Q: What does the starting design look like, and how does it sit on the target, a universal stress protein from Anthocerotibacteraceae?

Target sequence: MFRKLLVPMDFSAAALEACRIATELAQSGGATLWLLKIIEPSQETLNLEPMMALGAQQMFHDLDEQLLDANHTRLDALAQTLRDQGIPVETTVARGHPQDLVCRLAEDQGVDLIVMGSRGLGAFKQLFLGSVSNYVLQHASCPVLITRAPGSEPLN

Starting minibinder, 86 residues: MITLIEALLEFLEFIKKLNIKHQYIEIGSDGEINGNLYLKPEEEEKVEEVKKKVKEIKKKLGYKAEVDSYYNEETGLIEIKIKVKR

The two are predicted to dock like this:
């Protein structure tokens, strides 16, 4: 019986469909959902370094904290909707590169299944195609379920 | 008779029990499932177990299912390809 399902969440239609499927699996099997929002490193803050004064550095720090809080709020709202359906849900907002972070967190937290959409995840889809798929296969400690919209091409 | 979600859950639990770590499974909203499993040569005995399980689930689900296996000389791995559709 599965205990913990990881659902990477970027709030795209594809990620929400993956979440819907994961919810059905959790309801049928009695598992906990773990919603993970990944924030990739901000490249725009690095480009401002030559123009930064001390006060400008604090302003960008404060904006970054506000963006992190907004992501937590958005993710918690989705989680509460699922909890109202009787599903145990945990949430995490983390910074990092998706391909490494998803696999590492899944292993560290004893995730039994990763559930993600195929076309709406952008960088996540690249994790599971071609050479990126080989990286995940070498490092994933559990099965990966990919959900595909109607008329989409199979990943093969 | 079982639902597609129940069939998927049963198969994923089976894969976990067999400790098959290299795999991914794709599910379409139209009920099409494509599974790819990768086994080391010393795990060859698991191939027949997987084929038997797919046939069992196929009967419970009432869908068409194909399962094939072959040795990939380039990777040195046994590949099992599973296709399930209504």
């Amino acid at each position: 019986m599965f205990r913990k399902l990881l659902v990477p969440m970027d709030f795209s239609a594809a990620a929400l469909e993956a979440c819907r499927i994961a919810t059905e699996l959790a309801q049928s099997g009695g598992a906990t959902l773990w919603l993970l929002k990944i924030i990739e490193p901000s490249q725009e803050t690095l480009n401002l370094e030559p123009m930064m004064a001390l006060g400008a550095q604090q302003m960008f720090h404060d904006l970054d904290e506000q963006l992190l809080d907004a992501n937590h709020t958005r993710l918690d709202a989705l989680a509460q909707t699922l909890r109202d359906q009787g599903i145990p849900v945990e949430t995490t907002v983390a910074r990092g590169h998706p391909q490494d972070l998803v696999c590492r967190l899944a292993e560290d937290q004893g995730v039994d299944l990763i559930v993600m959409g195929s076309r709406g995840l952008g960088a996540f889809k690249q994790l599971f195609l071609g050479s990126v798929s080989n990286y995940v296969l070498q490092h994933a400690s559990c099965p990966v379920l990919i959900t595909r919209a109607p008329g989409s091409e199979p990943l093969n | 008779m079982i639902t597609l979600i129940e069939a998927l859950l049963e198969f994923l639990e089976f894969i976990k029990k067999l400790n098959i770590k290299h795999q991914y499974i794709e599910i379409g909203s139209d009920g099409e499932i494509n599974g790819n499993l990768y086994l080391k040569p010393e795990e060859e005995e698991k191939v027949e177990e997987v084929k038997k399980k797919v046939k069992e689930i196929k009967k419970k689900l009432g869908y068409k299912a194909e399962v094939d296996s072959y040795y990939n000389e380039e990777t040195g791995l046994i590949e099992i390809k599973i296709k399930v559709k209504r």

A: Every structure and binding outcome here is a computed prediction, not a laboratory measurement. The binder's first helix lays I5, L8, L9 and L12 against a largely nonpolar patch that includes target F2, L25, L113 and L145. Its first strand pairs with a target strand, with binder I25 and I27 making backbone hydrogen bonds to target V144, I146 and R148. Each candidate mutates the baseline, meaning the best binder so far.

Q: Suppose I introduce L12R, where the leucine rests on target F2 and L113. What happens to binding?

A: Predicted binding decreases sharply, so L12 stays. No reliable pose emerges, probably because this greasy patch cannot accommodate a long, charged side chain.

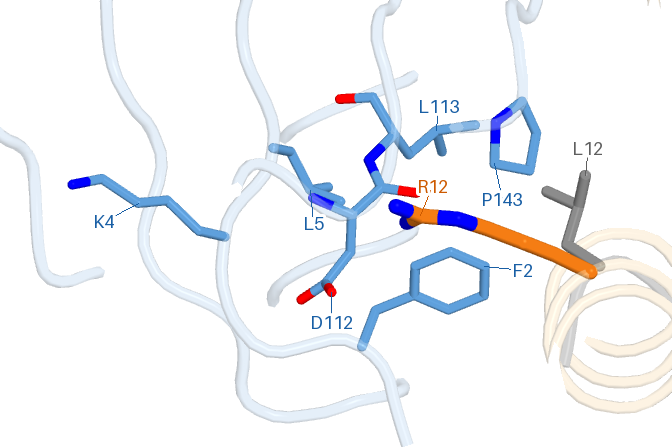
L12R is overlaid on the earlier pose near target F2 and L113, with the old side chain gray, the new one orange and target residues blue. In every panel, a dashed line is a polar contact in that particular model; the text goes by what most predictions agree on, which may be fewer bonds.

Q: Binder Y24 touches target I146 and L155. Would Y24V lose grip?

A: No, its modelled grip stays about the same, and the baseline stands. Valine touches target F128 and I146, while binder D30 gains a salt bridge to target R148. The aromatic ring seems dispensable.

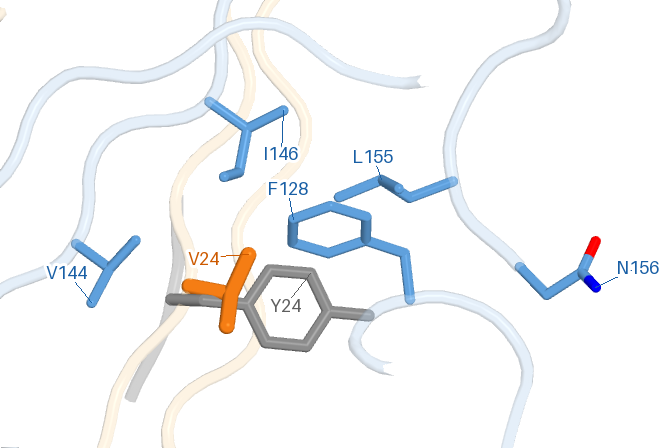
Y24V is shown with target F128, I146 and L155.

Q: Binder E13 lies against target M1 and F2, and binder Y38 grazes target L137. Is E13H with Y38M a poorer binder?

A: No, it is predicted to be equivalent, and neither mutation is kept. Histidine hydrogen-bonds to the backbone of target M1, and methionine settles on target L137, apparently for no net benefit.

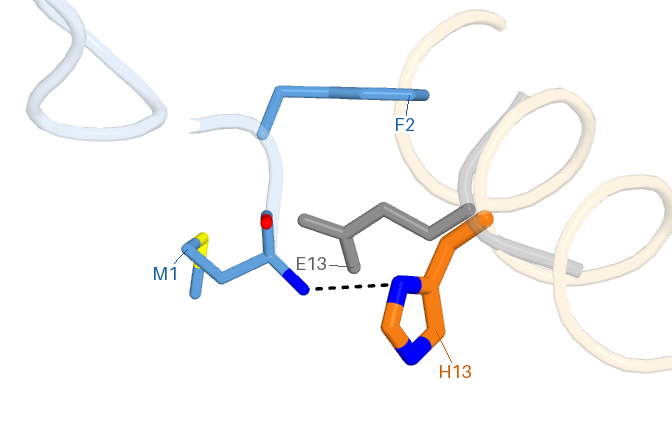
E13H is shown with target M1 and F2.

Q: Binder L9 contacts target F2, L25 and S28, and binder L12 contacts target F2 and L113. Is L9N with L12M tighter, looser or the same?

A: Far looser in the prediction, so both are dropped. The binder cannot be placed with confidence. A polar asparagine on the nonpolar face is a plausible cause, though the methionine may contribute.

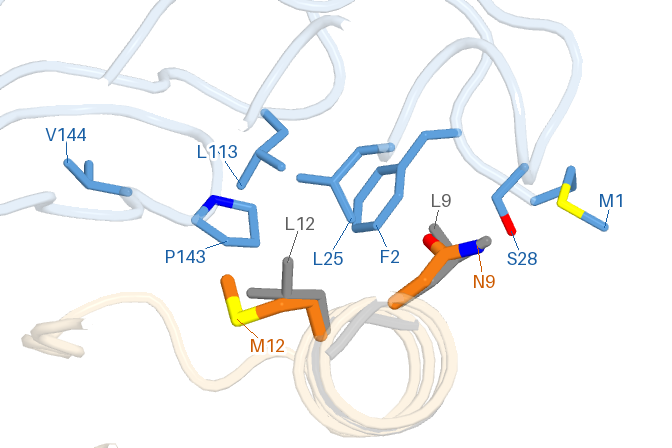
L9N and L12M are shown with target F2, L25, S28 and L113.

Q: Binder I5 sits on target E24 and L25, and binder Q23 on target P143. Would I5H with Q23G be a gain or a loss?

A: A predicted loss, leaving the baseline unchanged. Histidine keeps those neighbours and hydrogen-bonds to target E24, while glycine makes a backbone hydrogen bond to target V144. The contacts don't explain the loss, though partly burying histidine or loosening the strand with glycine might.

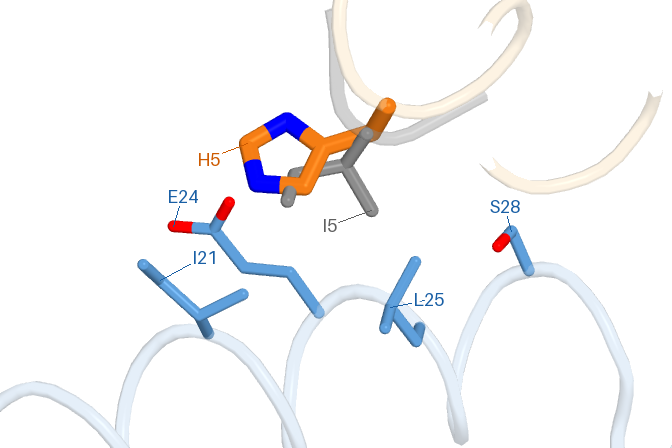
I5H is shown with target E24 and L25.

Q: Besides pairing with the target strand, binder I25 and I27 touch target L145, and the latter also target T147. What happens with I25Y plus I27P?

A: Computed binding decreases, and the pair is set aside. Tyrosine still touches target L145 and proline meets target I21, but both positions lose their backbone hydrogen bonds. Proline lacks an amide hydrogen and likely disrupts the pairing, although tyrosine's bulk could also matter.

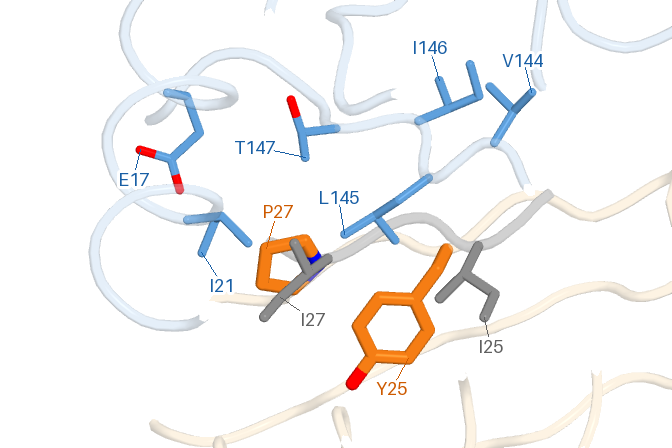
I25Y and I27P are shown with target I21 and V144 to T147.

Q: Binder L8 leans on target L145. Would L8Y lose grip?

A: Yes, its grip is expected to loosen greatly, so leucine remains. There is no dependable pose to inspect, but the larger, hydroxyl-bearing ring may not fit between helix and target.

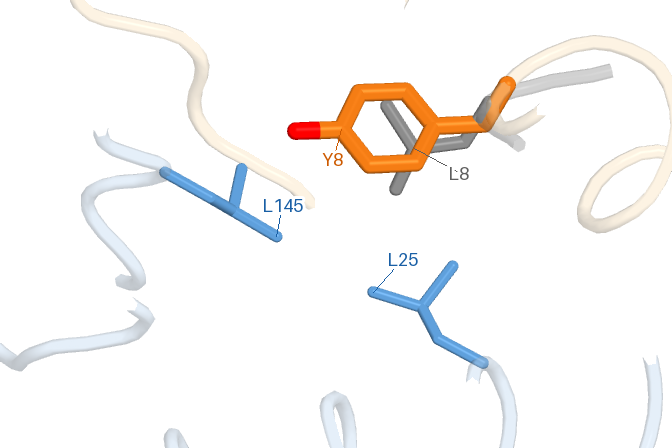
L8Y is shown with target L25 and L145.

Q: Binder L12 covers target F2 and L113. Binder E26 forms a salt bridge with target R148, touches target P154 and hydrogen-bonds to the backbone of target L155. Is L12A with E26D a poorer binder?

A: Yes, it is predicted to be much poorer and is discarded. No convincing pose forms. Alanine may leave a cavity, and aspartate may fall short of its partners, but this candidate cannot separate the two.

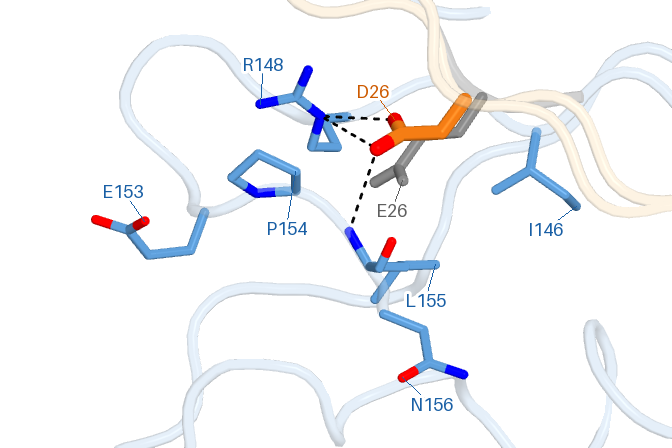
E26D is shown with target R148, P154 and L155.

Q: What is the verdict on I5M, where isoleucine meets target E24 and L25: tighter, looser or the same?

A: About the same by prediction, so I5 stays. Methionine touches the same residues, suggesting that another nonpolar side chain of similar size serves equally well.

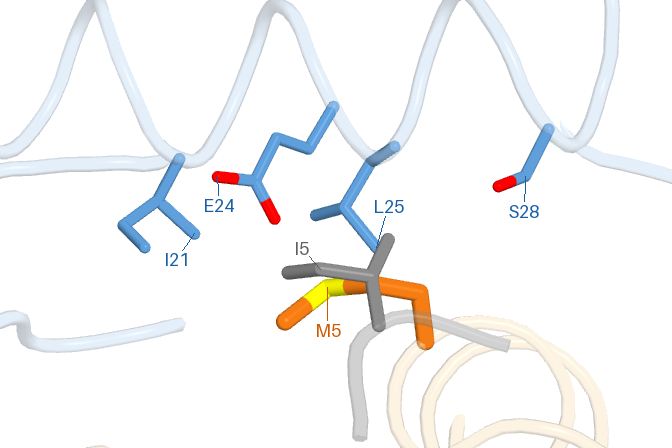
I5M is shown with target E24 and L25.

Q: Would I25V with I27L be a gain or a loss? Both isoleucines pair with the target strand and contact its L145, with binder I27 also reaching target T147.

A: A predicted gain, and this candidate becomes the baseline. The backbone hydrogen bonds persist, valine stays on target L145, and leucine rests on target I21. Binder K16 and Y38 pick up target P143 and L129 respectively, while binder E26 loses its salt bridge. The strand may seat more comfortably, but neither mutation can take the credit alone.

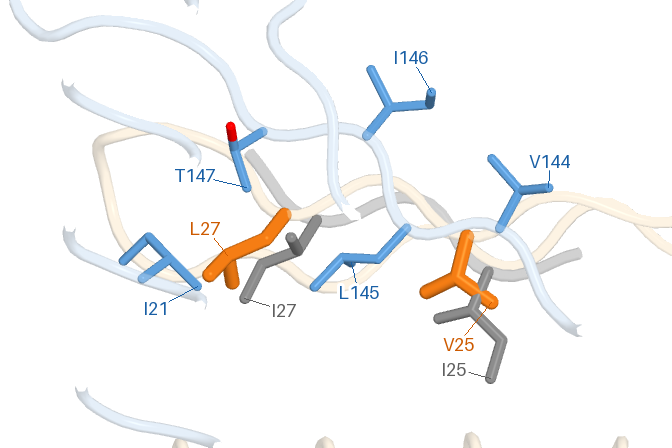
I25V and I27L are shown with target I21 and V144 to T147.

Q: Binder L27 now touches target I21 and pairs with the backbone of target I146 and R148. What happens if I introduce L27E?

A: Modelled binding falls steeply, so L27 is retained. Glutamate forms a salt bridge with target R148, but the pose shifts. This position loses its backbone hydrogen bonds and its contact with target I21, and binder V25 loses its bond to target V144. The charge pair apparently cannot replace them.

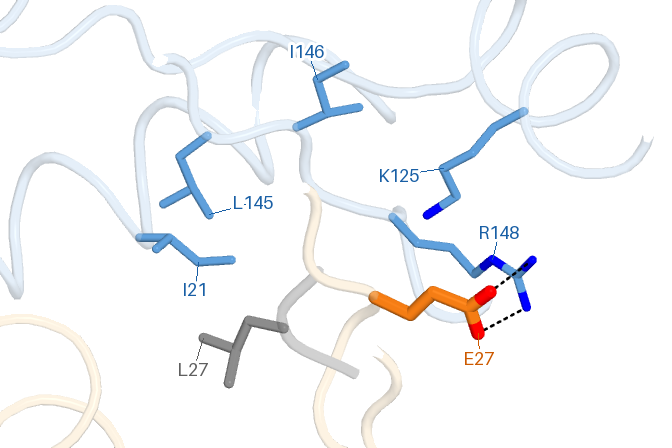
L27E is shown with target I21, I146 and R148.

Q: In this baseline, binder H22 only brushes target F128 and L129. Would H22R lose grip?

A: No, its predicted grip tightens, and H22R joins the baseline. Arginine lies against target L137 and Q138, probably helped by its longer reach. Binder E26 regains its salt bridge to target R148, while binder K16 loses its own to target D112.

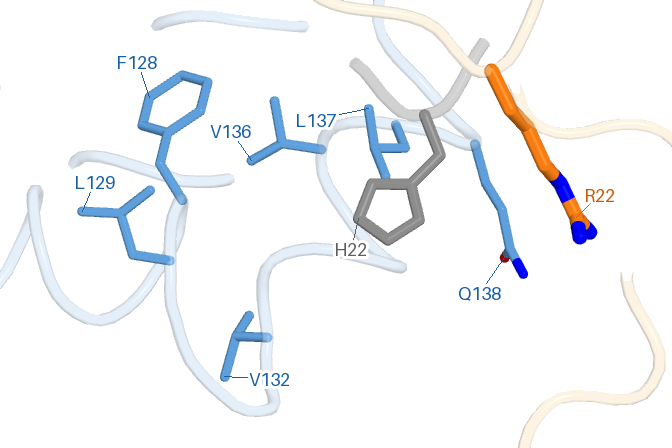
H22R is shown with target F128, L129, L137 and Q138.

Q: Binder K40, in a loop, and D68, in the third strand, make no lasting target contact. Is K40E with D68T a poorer binder?

A: No, it is computed to be equivalent and is not carried forward. Neither new residue engages the target, which likely explains the result, although binder R22 slips off target Q138.

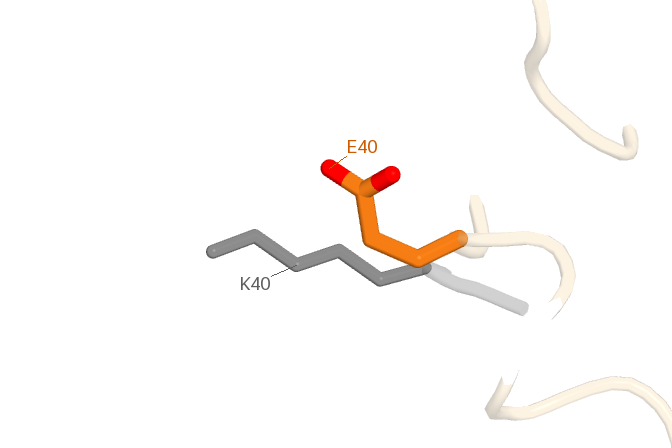
K40E is shown with no target residue close enough to draw.

Q: Binder K17, in the first helix, has no consistent target partner. Is K17E tighter, looser or the same?

A: Much the same in the prediction, so K17 stays. Glutamate finds no partner either, so the target probably feels little of the charge reversal.

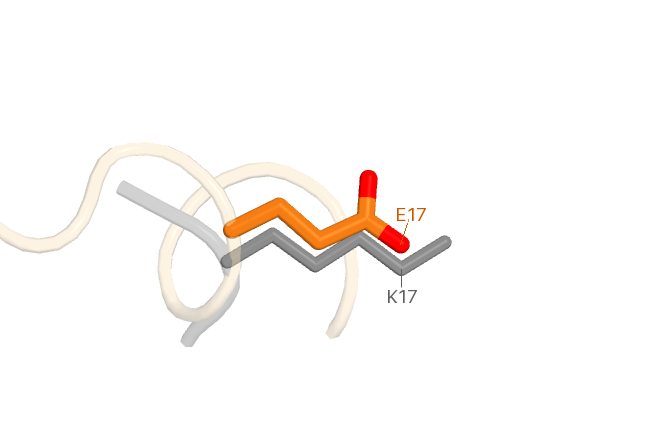
K17E is shown without target residues, as none is nearby.

Q: Binder Y71, in the third strand, has no stable hold on the target. Would Y71F be a gain or a loss?

A: Neither is predicted, and the baseline holds. Phenylalanine also stays out of the interface, where the hydroxyl seems to play no part.

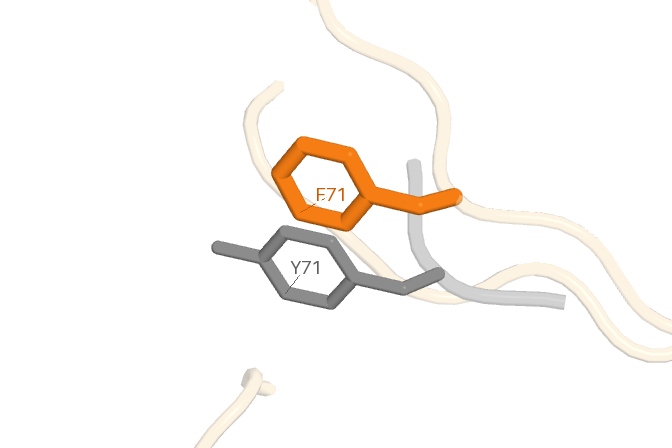
Y71F is shown with no target residue in range.

Q: Which design comes out best overall?

A: The one carrying H22R, I25V and I27L. It is predicted to bind far better than the start, with a confidently modelled interface.

Final sequence: MITLIEALLEFLEFIKKLNIKRQYVELGSDGEINGNLYLKPEEEEKVEEVKKKVKEIKKKLGYKAEVDSYYNEETGLIEIKIKVKR

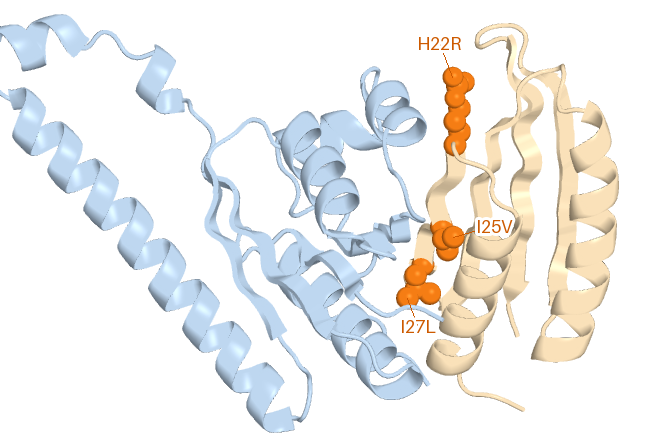
The final complex shows the target in pale blue and the binder in pale orange, with side chains that differ from the start as orange spheres.

Q: What does this target want from a binder?

A: The predictions favor an aliphatic helix face, with binder positions 5, 8, 9 and 12 covering target F2, L25, L113 and L145. Position 5 accepts isoleucine or methionine, and leucine is the best-supported choice at the others. They disfavor tyrosine at 8 and arginine at 12, while the evidence against asparagine at 9 or alanine at 12 comes only from paired mutations.

They also favor a strand whose backbone pairs with target V144, I146 and R148, with valine at binder position 25 alongside leucine at 27, and arginine at 22 reaching target L137 and Q138. Binder position 24 takes tyrosine or valine, and glutamate at 26 can pair with target R148. Mutations that cost the strand its pairing appear best avoided, as with glutamate at 27 or the combination of tyrosine at 25 and proline at 27.